# A nanobody against a bacterial mannose-6-phosphate isomerase domain protein

The surface this nanobody covers is a patch of strands and adjoining loops, mixing hydrophobic side chains with lysines and arginines. It belongs to a bacterial mannose-6-phosphate isomerase type II C-terminal domain-containing protein.

Target sequence: MIITWNLWGVEMKTIEKPWGKEEILFVGDKYVVKRLCMNPGKRCSKQYHKHKTETIYVLSGVLLIYFDHEILTLTKGDHITILPGVNHRMKGGLTFSFPDHPAVYLECSTTELDDVVRLEDDYGRE

Starting nanobody: EVQLVESGGGVVQPGGSLRLSCAASGFTLRNAILYWYRQAAGIERELIASILIGGFTEYVDSVKGRFTISRDNSENTMYLQMNSLRAEDTGLYYCTALYIGSFDEDGDDELYWGQGTLVTVSS

The two are predicted to dock like this:
């Protein structure tokens, strides 16, 4: 059993996004852990990272990930690793009850927090 | 021009089977979330089955175990296999596709509807 505590009183930083939210759970010297909520039918920007490697692990709901030549559907327990330079876009999946089920997932990554290149954005960012 | 065309409806006895088909043109089903709806007389149209791009499926309880939604991306066609049919399954059956596009495409999701195919379950 791995037990994780907020033993030092560190509060999670929550960042509201047009498509949902991003919670920074841990920022270390070698890796970062975030929890993301992607609201149903909403999508982040088309993007890639210059140097970041990230692994996505779905906690609940349905997550769609667009890649250049395919769309993958991930559900609870599914994971994928996205390497630097790989174009991708996350989208909250749709089930019977729209918009009842946000996709909730972990992102475990290397420490490059500001290396995103946005190719296209529904929300006019960058 | 986008079209969804259902076929395979008809008259069948209780306990029988039918397979509905829905052929798409003007877009690829590979990049769509697919649904079947049905509408009985005097009742609002109801969603009965869905299939996501990765093959994840959901069904309402009343058809679970009896109906199977599927897709064949190479034929650009989706299906509804209906087994153990009951009188209450009588109605107009519609396929729908929520086209979510590919990475290279811009724009909003597009919802497309077929015209419906009639299923009558009667003795």

All structures and binding outcomes here are computed, not measured. Numbering is sequential along each chain. Each trial mutates the parent sequence, meaning the best design so far, and is compared with it.

## 1. F56L and E58L

The predicted affinity with F56L and E58L falls far below the parent's. In CDR2, F56 only grazes target T75, whereas E58 rests against target T95 and F96 and hydrogen-bonds to the F96 backbone. The variant has no reliable pose. Leucine's side chain cannot make that bond, a plausible cost, though the two mutations are not separated.

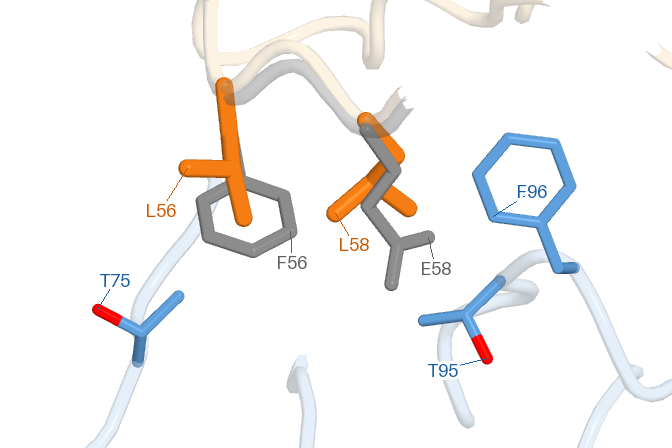
F56L and E58L laid onto the parent's pose, with old side chains gray, new ones orange and target T75, T95 and F96 blue. Each close-up shows one of several predicted models, with close polar atoms joined by dashes; some don't hold up in repeat predictions, and the text doesn't count them.

## 2. S102P

Given S102P, the nanobody is expected to bind far worse. S102 in CDR3 merely brushes target Y66, yet with proline the model finds no convincing placement. Proline restricts the backbone and removes its amide hydrogen, so the loop's shape may be what suffers.

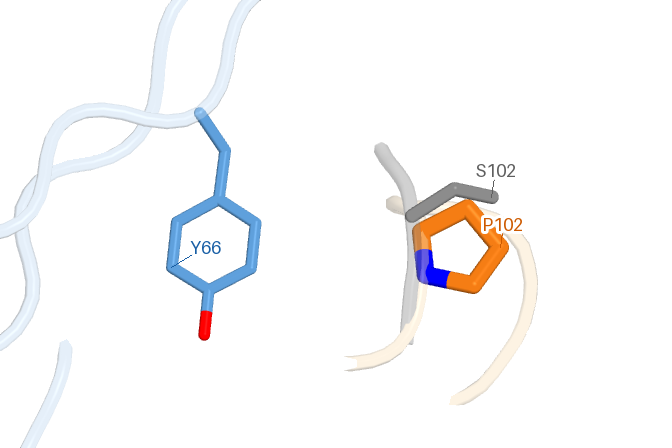
S102P beside target Y66.

## 3. I100M and F103Q

The interface with I100M and F103Q is predicted to be much weaker. In the parent's CDR3, I100 lies against target Y66, I71 and K91, with a backbone hydrogen bond to Y66. F103 nestles among target residues including K46, Y66, F67 and H88. The variant docks uncertainly, perhaps because flexible methionine, polar glutamine or both fit these sites poorly.

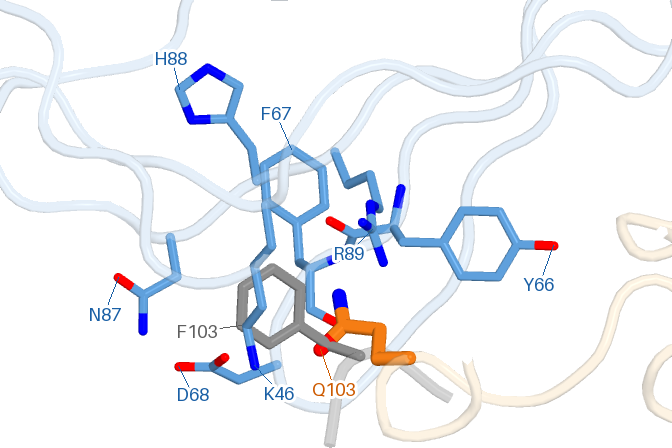
F103Q among target residues including K46, Y66, F67 and H88.

## 4. S102F and F103D

S102F with F103D brings a large predicted loss of affinity. A bulky ring replaces the serine beside target Y66, and a carboxylate replaces the ring that meets target F67 and D68. No dependable pose emerges; crowding and charge repulsion are both reasonable suspects.

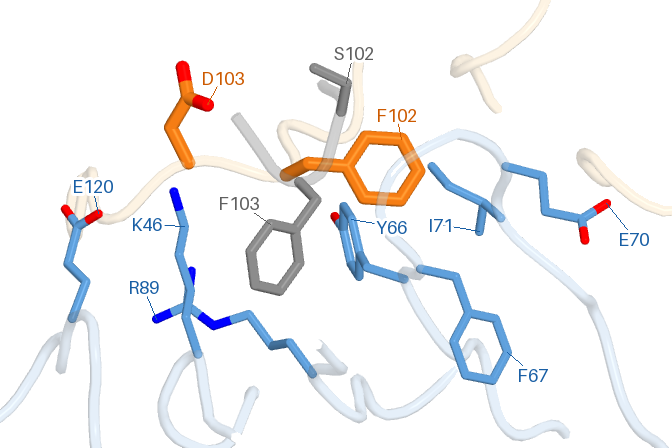
S102F and F103D overlaid on the parent's pose, near target K46, Y66, F67 and R89.

## 5. N31D and G107F

Modelled engagement wanes sharply with N31D and G107F. N31 in CDR1 skims target I71, while G107 in CDR3 hydrogen-bonds through its backbone to target R43. That bond may need glycine's flexibility, but without a trustworthy pose neither mutation can be singled out.

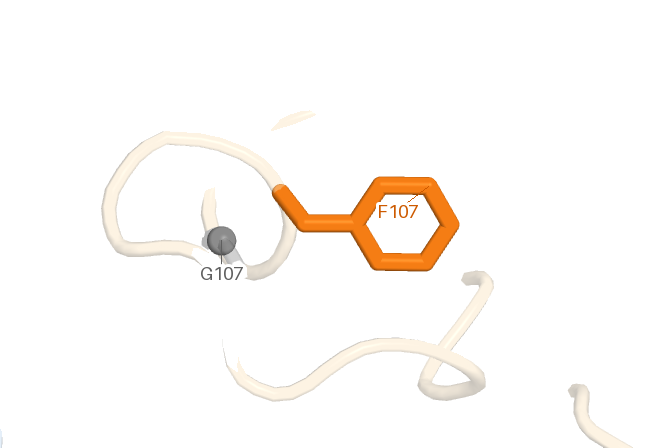
G107F laid onto the parent's pose, with no target residue close enough to draw.

## 6. F103Y and D104I

F103Y with D104I is predicted to make a much poorer binder. Isoleucine removes a negative charge close to target D68, which ought to help, yet the complex cannot be placed confidently. Tyrosine's hydroxyl may not fit the site around target Y66 and H88, or position 104 may need a polar residue.

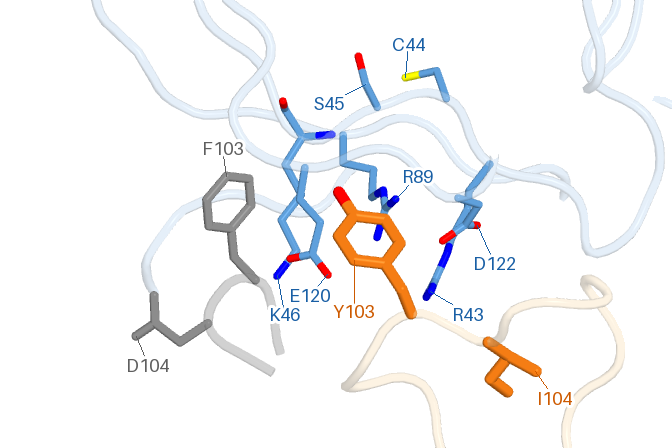
F103Y and D104I overlaid on the parent's pose, near target R43, K46, R89 and E120.

## 7. E58K and S102T

The computed affinity with E58K and S102T trails the parent's by a wide margin. Lysine reverses the charge of the residue bonded to the target F96 backbone, and threonine adds a branch beside target Y66. Either could explain the lack of a settled pose.

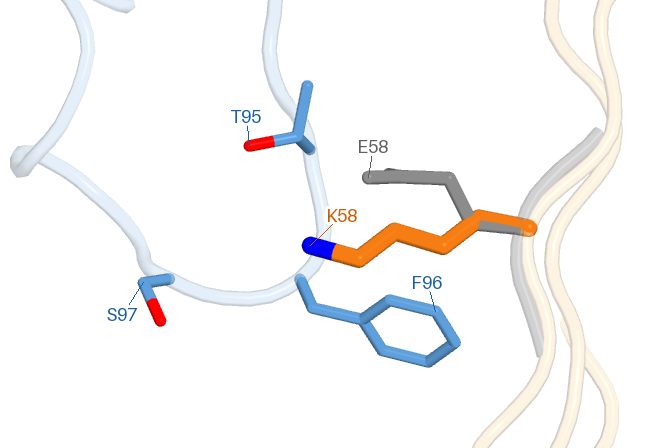
E58K laid onto the parent's pose, beside target T95, F96 and S97.

## 8. I53V

With I53V, the nanobody is predicted to bind better. This CDR2 residue leans on target I71 both before and after losing a methyl group. The smaller side chain may sit more comfortably, but the contacts do not explain the gain. I53V is carried forward.

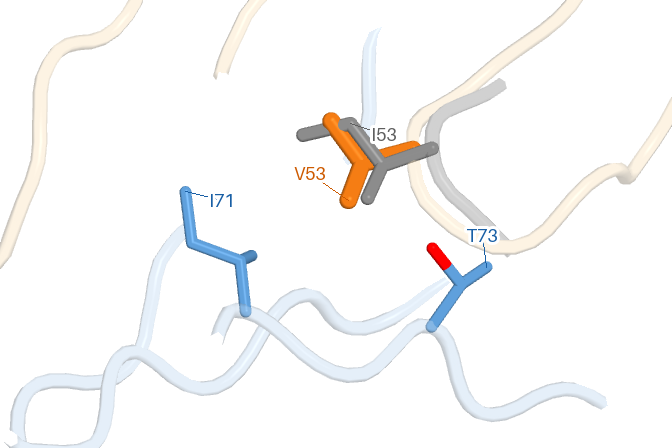
I53V beside target I71 and T73.

## 9. F103L and G107E

The interface with F103L and G107E is expected to be far weaker. Leucine keeps a hydrophobic side chain for the site by target Y66 and F67, though of a different shape. Glutamate adds charge and restricts the backbone that bonds to target R43. With no reliable pose, the cause stays open.

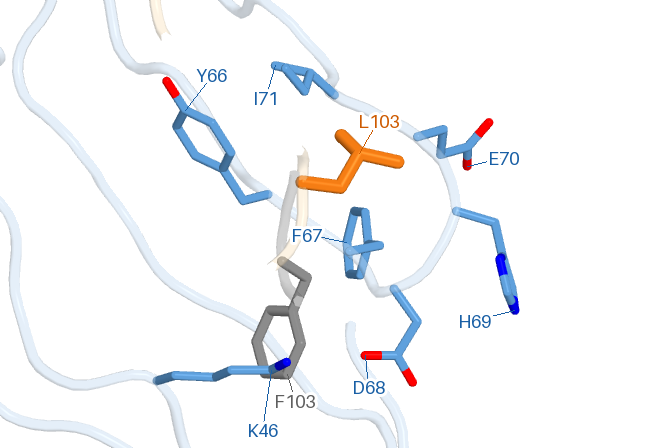
F103L near target residues including K46, Y66, F67 and D68.

## 10. F56L and F103I

F56L with F103I brings a predicted gain in affinity. L56 only skims target V62 and T75, whereas F56 in the current parent rests on T75. I103 keeps most of the ring's neighbours, leaves target D68 and L119, and moves its backbone hydrogen bond from target K46 to R89.

The surrounding loop changes partners too. D104 escapes target D68 and takes over the salt bridge to target K46 from D106, while the I100 and E105 backbones bond to target R43. Better charge pairing may underlie the gain, though neither mutation is isolated. Both join the parent sequence, and the tolerance of L56 here points toward E58L as the problem in trial 1.

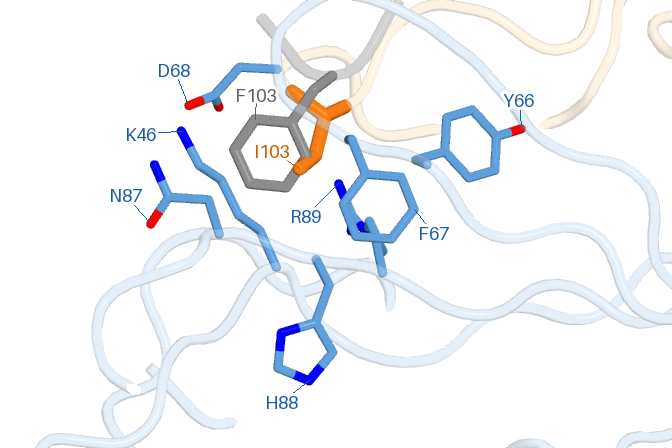
F103I among target residues including K46, Y66, H88 and R89.

## 11. G54P

Predicted engagement weakens with G54P. Glycine's backbone hydrogen bond to target T73 gives way to glancing contacts with target I71, L72 and T73. V53 picks up a backbone bond to T73, but E58 loses its bonds to target F96 and S97, suggesting that proline shifts CDR2. The parent keeps glycine.

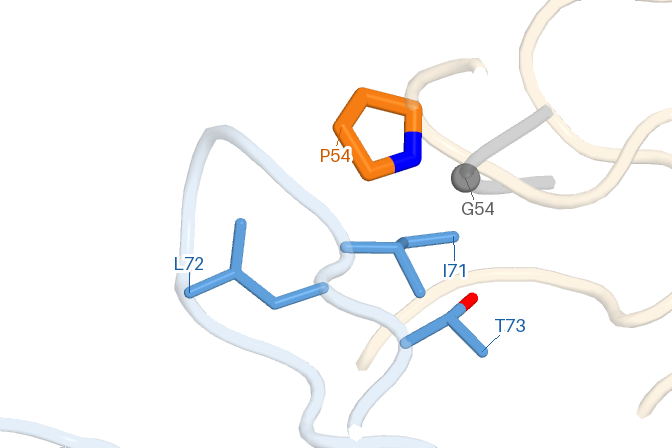
G54P beside target I71, L72 and T73.

## 12. L29F and D108P

L29F with D108P is expected to make a better binder. Neither position, in CDR1 and CDR3 respectively, holds a steady target contact before or after, and I100 loses its backbone bond to target R43, so the contacts offer no explanation. Phenylalanine might improve internal packing, or proline might steady CDR3. Both are carried forward.

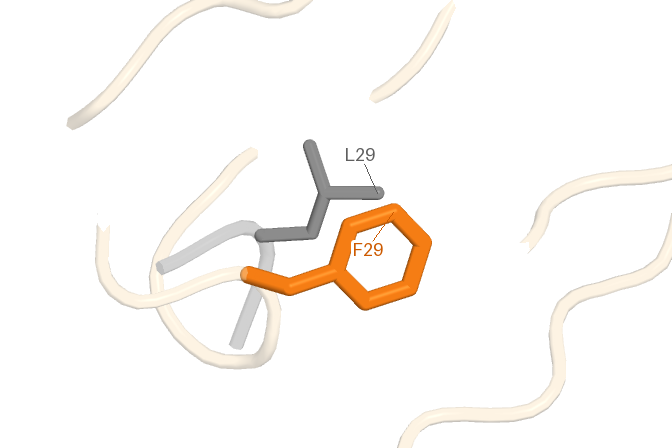
L29F, with no target residue near enough to draw.

## 13. S102Q

The affinity predicted for S102Q lies far below the parent's. S102 now hydrogen-bonds through its backbone to target R43. Glutamine could in principle do the same, yet the variant finds no convincing pose, which suggests little room for a longer side chain.

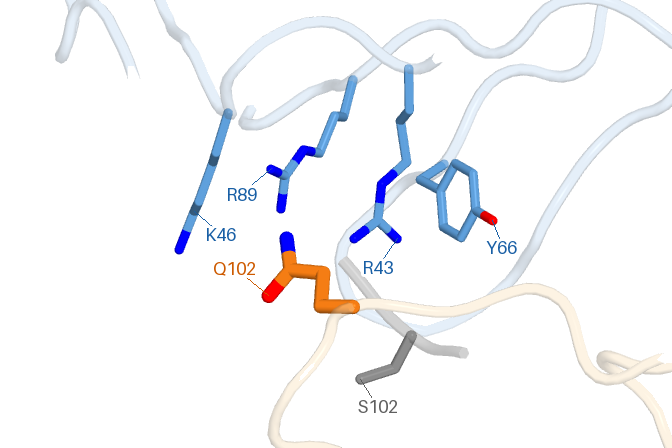
S102Q laid onto the parent's pose, near target R43, K46, Y66 and R89.

## 14. G101L and S102F

Given G101L and S102F, the nanobody is predicted to bind much more weakly. G101 lightly touches target Y66 and I71, next to the bond between S102 and target R43. The variant's placement is uncertain, and the added bulk may keep this stretch from approaching the target.

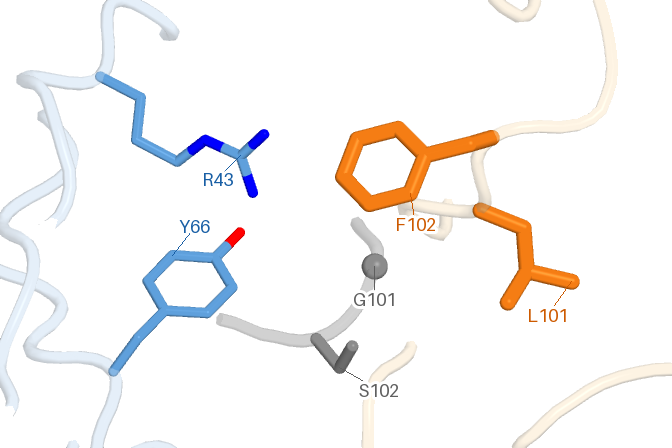
G101L and S102F overlaid on the parent's pose, beside target R43 and Y66.

## 15. I100D and D106Y

The modelled interface with I100D and D106Y is far poorer. Aspartate puts a charge where isoleucine covers target Y66 and I71, and tyrosine cannot keep the salt bridges D106 now makes with target R43 and R89. No dependable pose remains, and either change could be responsible.

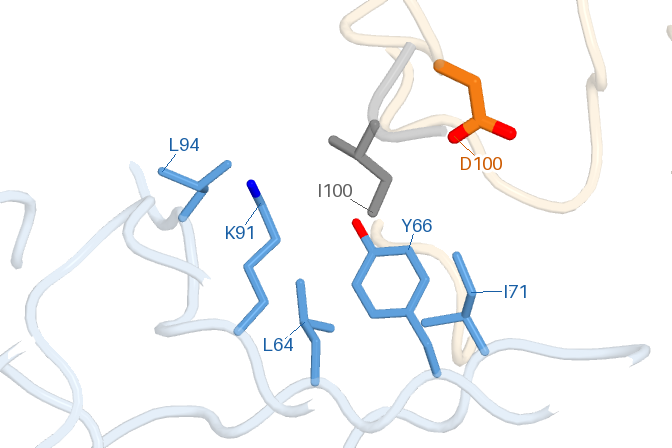
I100D laid onto the parent's pose, among target L64, Y66, I71, K91 and L94.

## 16. S50M and Y59Q

S50M with Y59Q brings a large predicted drop in affinity. In CDR2, S50 sits against target F96, while methionine meets target S97 instead; Y59's faint contact with F96 disappears. CDR3 gains contacts with target R43, L64 and K91, but V53, G54 and E58 lose theirs with target I71, T73 and T95, respectively. CDR2 appears displaced, and neither mutation is kept.

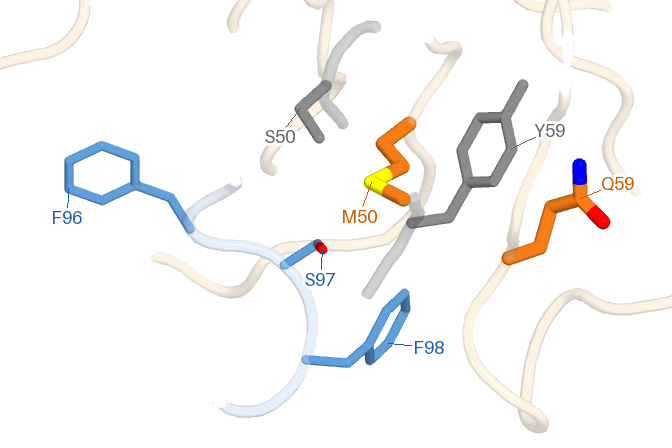
S50M and Y59Q beside target F96, S97 and F98.

## The best design and what the target wants

The best design carries L29F, I53V, F56L, F103I and D108P. It is predicted to bind far better than the start, with a confidently modelled interface.

Final nanobody: EVQLVESGGGVVQPGGSLRLSCAASGFTFRNAILYWYRQAAGIERELIASILVGGLTEYVDSVKGRFTISRDNSENTMYLQMNSLRAEDTGLYYCTALYIGSIDEDGPDELYWGQGTLVTVSS

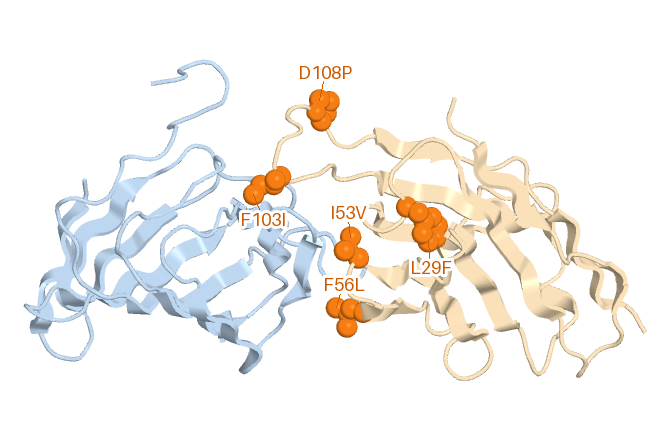
The final complex, with the target pale blue, the nanobody pale orange and side chains that differ from the start as orange spheres.

The predictions favor hydrophobic side chains in CDR3, with I100 against target Y66 and I71, and I103 against target Y66, F67 and H88. Nearby acids complement the target's basic residues: D104 pairs with target K46, D106 with R43 and R89, and D109 with K91.

In CDR2, they favor compact V53 on target I71, G54 bonded to target T73, and E58 bonded to target F96 and S97. The nanobody's L47, S50 and V60 also cradle that phenylalanine.

They disfavor proline at binder positions 54 and 102, and every tested replacement of S102. More tentatively, since the evidence comes from paired mutations, they argue against bulk at 50, 101 and 107, strongly polar residues at 100 and 103, and removing the acids at 58, 104 and 106.